The starting design was a 63-residue minibinder, built from strands and helices, that had no reliably predicted way of sitting on its target, a bacterial CdiA-CT RNase A domain-containing protein from Bacillaceae. Nothing was measured in a lab: every structure was computed, and each effect was judged from the predicted interface.

Target sequence: MPSKYRLSCLSSSFTDRATAEKVASKVLSNLNNKKAVAAWISNPQSKSKLVLSYEGAEVIGRGVKRDSTTVESMTNARIVLKKDGTGNYILTGYPN

Starting binder sequence: MINDGYYTFYFEKDGEEVAPITVTKDGDKIEIADDEDLETAARELDADEDEIIEILKKAIEEL

The two are predicted to dock like this:
């Protein structure tokens, strides 16, 4: 019946759409990330999703980290890719 | 009124995290990014998908 679980949440948003697109573009154009994506796609036994990290110096978003109640400026982000046949697409992305 | 953005929910059962679920809010639209994660979480939490959806909607509204 009711499960015994604990819920926590990371909530965040990019400053605006242009910032989100710039972060995604930088992540996907990074040479090490391109190599990681290629390896991930070419391996049929790899997971359906790939998480790519972005680490920056400037504020690109804001949000509330897990188990926090304080809104913080965020300079990092995650871009999540998902397999689609022989290709992939950006499933989601968010600051952290 | 809750802010638009991305909400990634982590469910912890017996010290283990199940598949996290990312939800997007864009105005009145609240959507789960990947239904596969919902199915996995429902199975691991032994709960209906609709029950999990209601928990997520309520949690978002209370933020």
């Amino acid at each position: 019946m009711p499960s015994k679980y604990r819920l926590s949440c990371l909530s965040s948003s990019f400053t605006d759409r242009a910032t989100a697109e710039k972060v995604a573009s930088k992540v996907l154009s990074n040479l090490n990330n391109k190599k990681a994506v290629a390896a991930w796609i070419s391996n049929p036994q790899s997971k359906s999703k790939l998480v790519l990290s972005y680490e920056g110096a400037e504020v690109i978003g804001r949000g509330v980290k897990r188990d926090s109640t304080t809104v913080e400026s965020m300079t990092n982000a995650r871009i999540v890719l998902k397999k689609d046949g022989t290709g992939n697409y950006i499933l989601t992305g968010y600051p952290n | 009124m809750i802010n638009d953005g991305y909400y990634t929910f982590y469910f912890e059962k017996d010290g283990e995290e199940v598949a996290p679920i990312t939800v997007t809010k864009d105005g009145d639209k609240i959507e789960i990014a990947d239904d596969e994660d919902l199915e996995t979480a429902a199975r691991e939490l032994d709960a209906d998908e609709d029950e999990i959806i209601e928990i997520l909607k309520k949690a978002i509204e209370e933020l």

The first mutant, T22A in the binder's third strand, ranked worse than the starting design. Alanine lacks threonine's hydroxyl and the branched shape that suits a strand, so the replacement may have cost some local stability. Neither version was placed firmly enough on the target for contacts to explain the result.

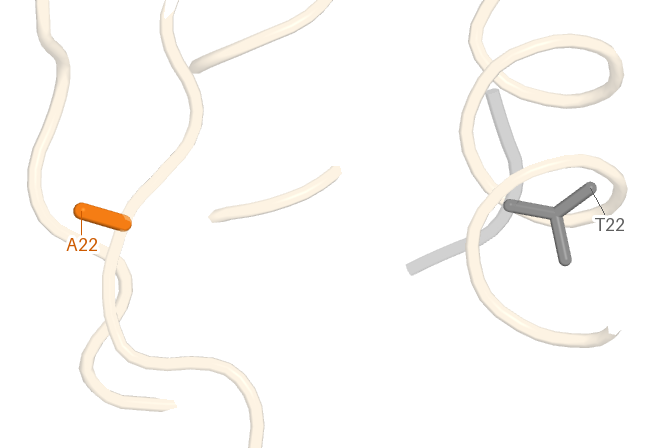
T22A is shown with the old side chain in gray and the new one in orange, while target residues, blue in these close-ups, are too distant to appear. Dashes in these pictures mark polar contacts in a single prediction; some don't hold up in repeat predictions, and the text doesn't count them.

D34W, in a binder loop, also had a negative predicted effect. It exchanged a small acid for a large aromatic ring, which generally needs a matching pocket or flat patch to be useful. The binder's placement stayed uncertain, so the lost charge could not be told apart from the added bulk.

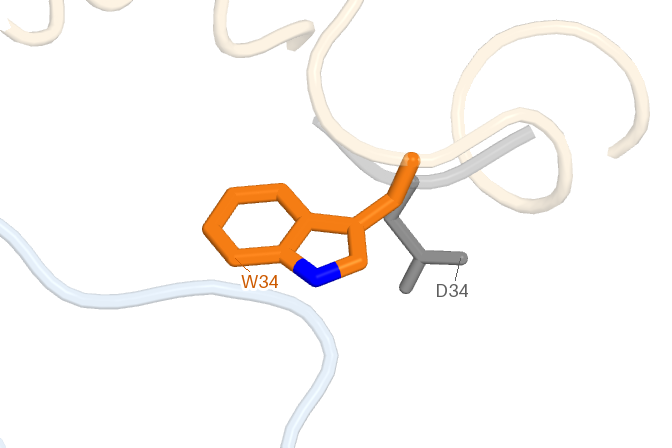
The binder's D34W replacement is shown, with no target residue near enough to draw.

With I55V in the second helix, the binder again ranked below the start. Valine is one carbon smaller than isoleucine and somewhat less comfortable in a helix. Looser packing was a possible cause, but there was no dependable complex in which to check it.

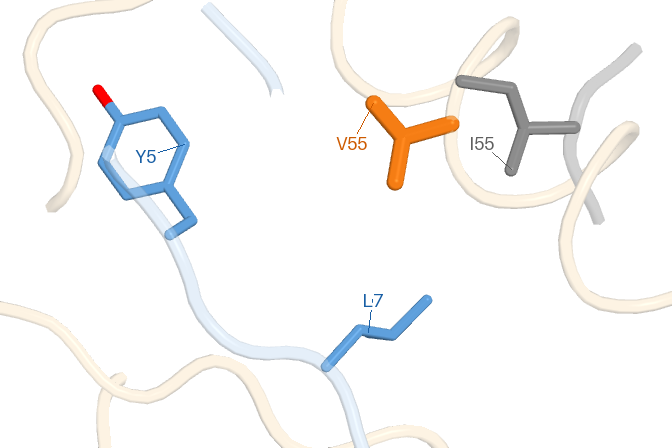
I55V is shown with target Tyr5 and Leu7.

The predicted effect of Y10T, in the first strand, was negative. Threonine kept a hydroxyl and usually suits strands, which suggested that tyrosine's ring or reach mattered. With neither design convincingly docked, that was only a guess.

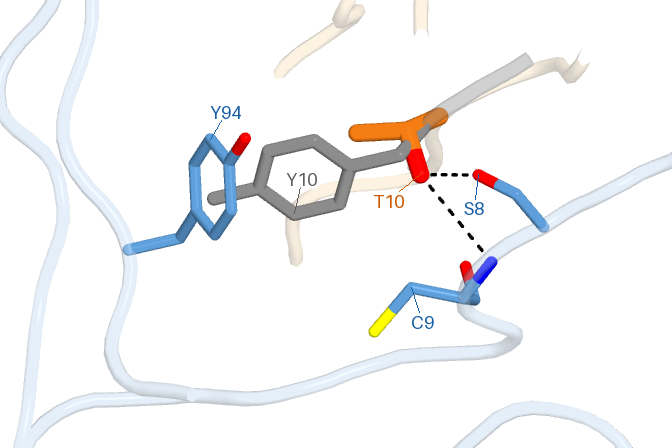
Y10T appears alongside target Ser8, Cys9 and Tyr94.

M1S, at the binder's N-terminus, improved the modelled interface, and this mutant became the incumbent, the design on which the next replacements were made. The binder now had a credible position, with its first strand paired against a target strand through backbone hydrogen bonds. Binder Ser1 itself made no consistent contact with the target, so a direct interaction did not account for the gain. A small polar residue may simply have suited the chain end better than a greasy methionine.

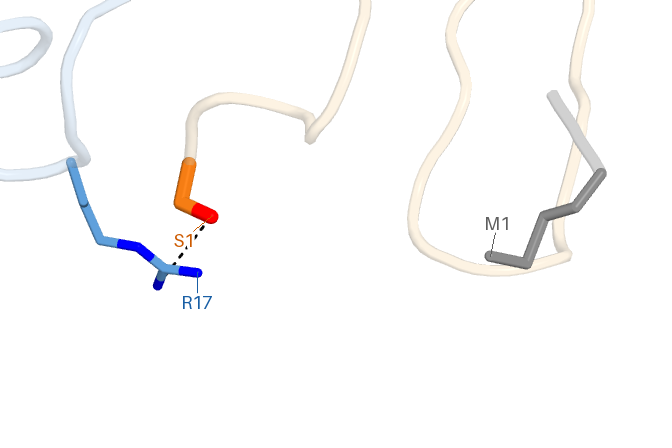
M1S on the binder is shown with target Arg17.

E12N, in the first strand, ranked worse than the incumbent. Binder Glu12 had held target Arg6 in two ways, by a hydrogen bond between backbones and by a salt bridge. With asparagine, the binder no longer docked reliably. A shorter, neutral amide could in principle preserve the backbone pairing, so the missing charge was the likelier cause.

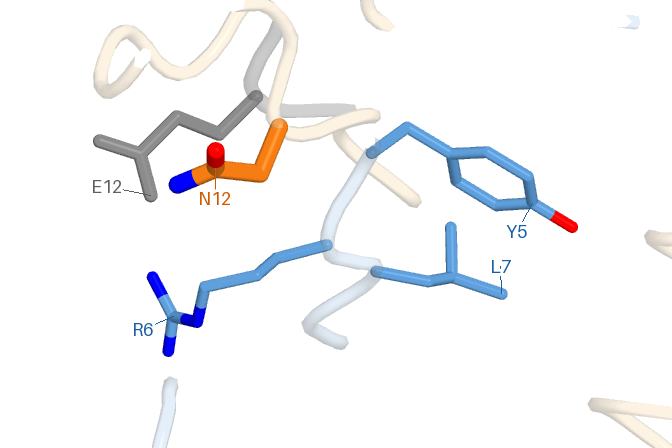
E12N is shown beside target Tyr5, Arg6 and Leu7.

The charge reversal E36K, in the first helix, left the ranking about unchanged and was not carried forward. Binder Glu36 had formed a hydrogen bond to target Ser48 and a salt bridge with target Lys82, whereas the lysine found no lasting partner. The binder shifted: its Glu12 settled against target Arg6, and its Glu17 traded a salt bridge with target Arg66 for one with Lys65, plus a hydrogen bond to Ser8. Binder Tyr10 and Lys13 lost their packing against target Arg66 and Pro2, respectively. The gains and losses apparently cancelled out.

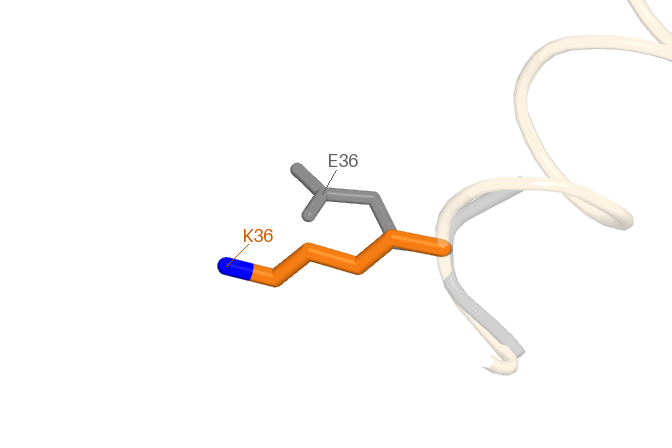
The binder's E36K replacement is shown, with no target residue within drawing range.

F9N made the modelled interface deteriorate sharply. Binder Phe9, in the first strand, had rested against target Leu7 and Cys9, and the asparagine mutant had no well-defined position. Paired strands typically depend on side chains packing across the seam as well as on backbone hydrogen bonds, and a small polar amide was probably a poor cover for this nonpolar patch.

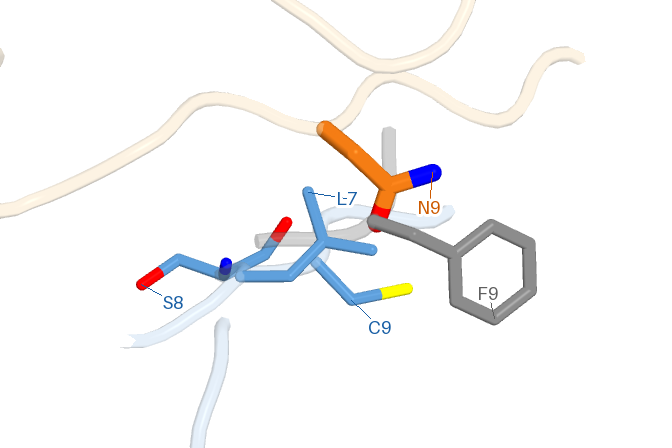
F9N is shown with target Leu7, Ser8 and Cys9.

Back in the second helix, I55E had a negative predicted effect. Binder Ile55 had lain against the target's Met1, and with glutamate there the docking became uncertain. The replacement presumably put a charge where a hydrocarbon side chain was more easily accommodated.

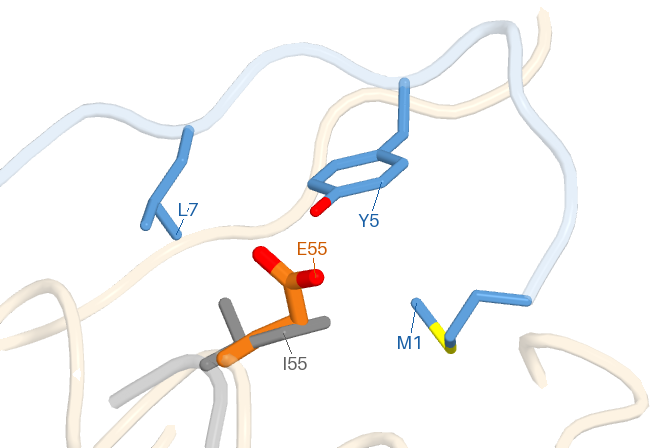
I55E appears with target Met1, Tyr5 and Leu7.

I55W, at the same position, ranked far worse than the incumbent. Tryptophan is hydrophobic too, yet the arrangement in which isoleucine met target Met1 gave way to no reliable placement at all. Since smaller, charged and larger side chains had all lost ground, this site seemed to need isoleucine's size and shape as well as its nonpolar character, whether for the interface or for the binder's own fold.

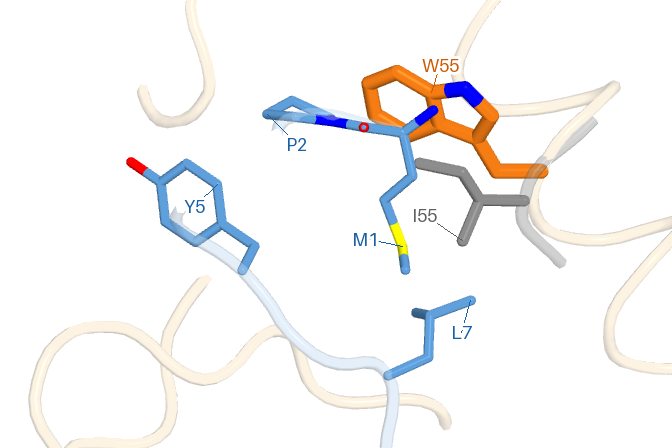
I55W is shown with target Met1, Pro2, Tyr5 and Leu7.

The modelled interface deteriorated with Y10I. Binder Tyr10 had paired its backbone with target Ser8 and leaned against target Arg66, while the mutant could not be placed with confidence. Isoleucine and threonine both favor strands, and both ranked below tyrosine here. One plausible reading was that neither offered the broad, flat surface that an aromatic ring can present to an arginine.

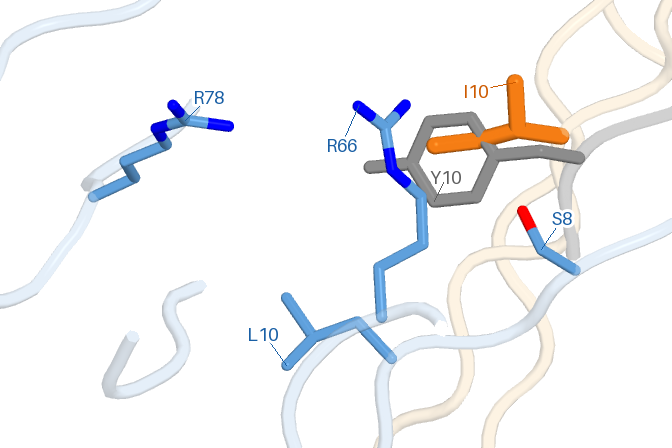
Y10I is shown among target Ser8, Leu10, Arg66 and Arg78.

Y6A, also in the first strand, had a large positive predicted effect and joined M1S in the incumbent. Binder Tyr6 had pressed against target Thr92, Gly93 and Tyr94. Alanine kept only the Tyr94 packing, along with the backbone hydrogen bond to target Ser12.

Elsewhere, binder Asn3 and Glu12 gained packing against target Arg17 and Arg6, respectively, and binder Glu17 gained a hydrogen bond to target Ser8. Binder Phe9, Tyr10 and Lys13 lost their respective packing against target Leu7, Arg66 and Pro2. The tyrosine at position 6 may have been crowding this end of the paired strands, since a side chain can touch several residues and still be too large for its site.

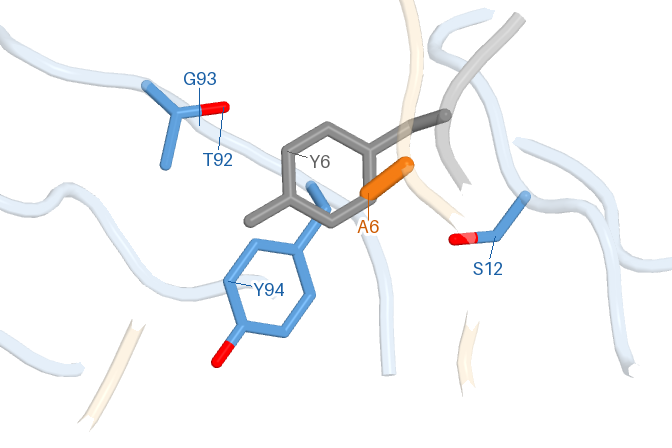
Y6A is shown with target Ser12, Thr92, Gly93 and Tyr94.

A47L, in the loop between the binder's helices, ranked far better still and was added to the incumbent. Alanine had contacted the target's Met1, whereas leucine lay against target Pro2, and the binder shifted. The binder's Ile2 gained a backbone hydrogen bond to target Arg17, while its Asn3 left that arginine to pack against and hydrogen-bond with target Thr92. Binder Glu17 gave up its links to target Ser8 and Lys65. Leucine's longer hydrocarbon chain is a natural partner for a proline ring, although the benefit may have come as much from reseating the whole binder.

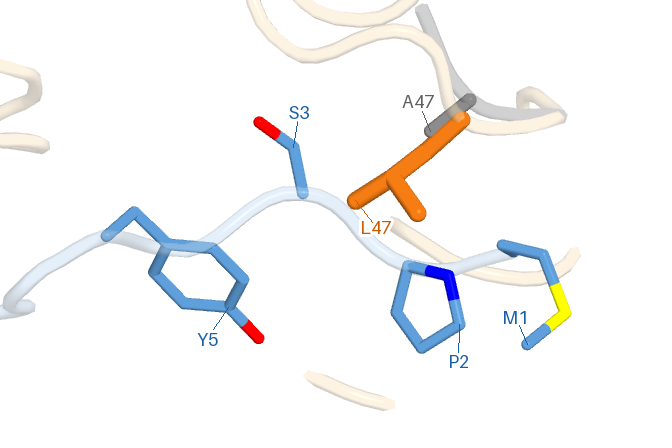
A47L appears with target Met1, Pro2, Ser3 and Tyr5.

With E36V, the modelled interface deteriorated badly. In this incumbent, binder Glu36 had a hydrogen bond to target Ser48 and salt bridges with both Lys49 and Lys82, while valine only grazed target Lys47. The binder moved, undoing the new contacts of its Ile2 and Asn3 and returning Asn3 to target Arg17. Packing of binder Thr24 against target Thr92 and a salt bridge from binder Glu31 to target Lys49 did not compensate.

Charge loss alone was an incomplete explanation, because lysine had been tolerated here earlier. The glutamate may have mattered more once it engaged both target lysines, or valine may have suited the helix poorly. The two mutants came from different incumbents, so these possibilities could not be separated.

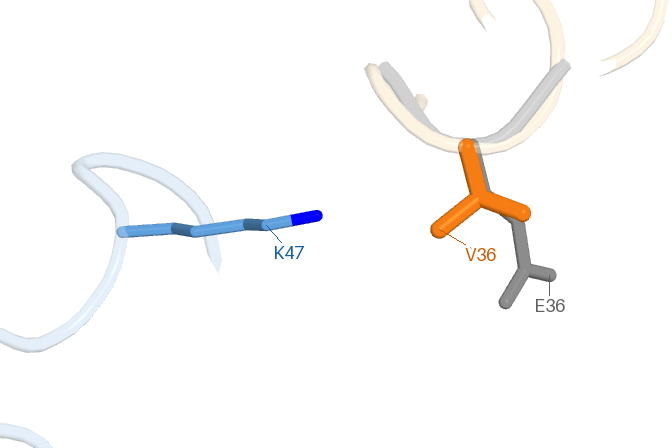
E36V is shown with target Lys47.

The predicted effect of F11D was strongly negative. Binder Phe11, in the first strand, had nestled against target Tyr5 and Leu7, and aspartate left the binder without a dependable position. Much as at binder position 9, the likely cause was the loss of a ring covering nonpolar target side chains, here perhaps compounded by a charge that is costly to bury.

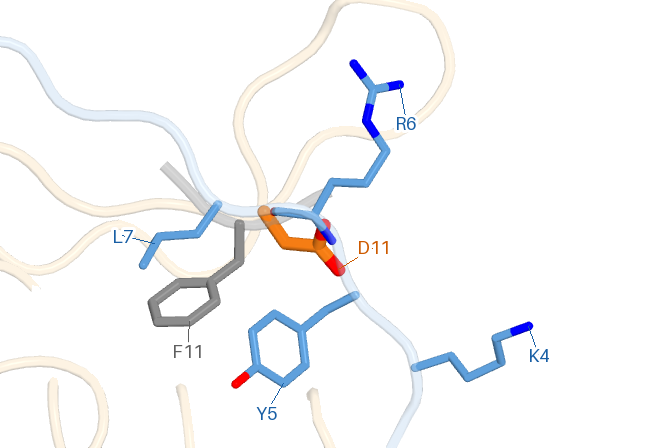
F11D is shown beside target Lys4, Tyr5, Arg6 and Leu7.

A59L, in the second helix, ranked worse. Binder Ala59 had only brushed target Leu7, and leucine made fuller contact with it, but binder Leu45 lost its backbone hydrogen bond to target Ser3. The extra bulk may have filled one gap at the expense of the fit along the target's N-terminal segment.

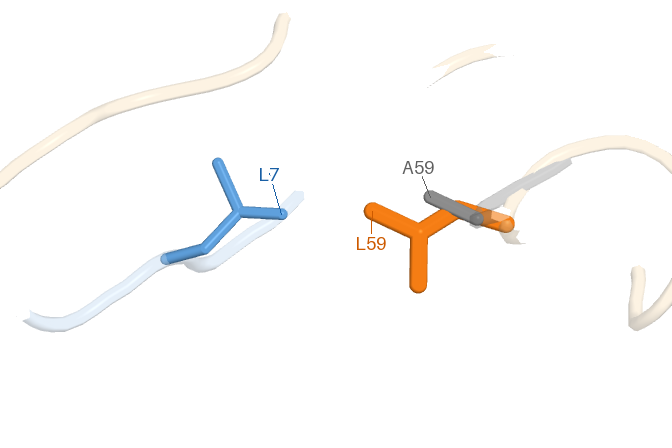
A59L is shown with target Leu7.

The best design overall carried M1S, Y6A and A47L. It ranked far better than the start and had a confidently predicted interface.

Final binder sequence: SINDGAYTFYFEKDGEEVAPITVTKDGDKIEIADDEDLETAARELDLDEDEIIEILKKAIEEL

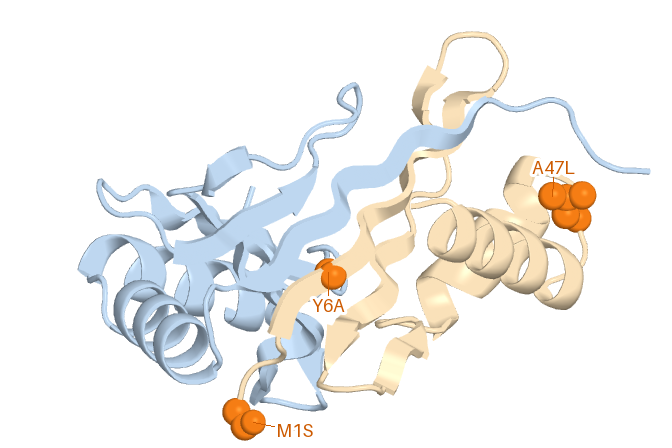
The whole final complex is shown with the target in pale blue, the binder in pale orange and the side chains changed by M1S, Y6A and A47L as orange spheres.

The predictions favored a binder that paired a strand with the target's own, with binder Asp4, Ala6, Thr8, Tyr10 and Glu12 bonded backbone to backbone with target Phe14, Ser12, Leu10, Ser8 and Arg6. Along that binder strand they preferred a small side chain at position 6, phenylalanines at 9 and 11 over target Tyr5, Leu7 and Cys9, tyrosine at 10 against target Arg66, and glutamate at 12 for target Arg6.

Around the strand, they favored binder Leu47 against target Pro2, binder Ile55, which ended up against target Tyr5, and serine over methionine at the binder's N-terminus. Acidic binder residues Asp34, Glu36 and Asp37 met the basic patch formed by target Lys49 and Lys82. The binder changes that the predictions argued against were polar replacements at 9 or 11, short branched side chains at 10, loss of the charge at 12, bulk at 6, 34 or 59, alanine at 22, valine at 36, and a change of size or charge at 55.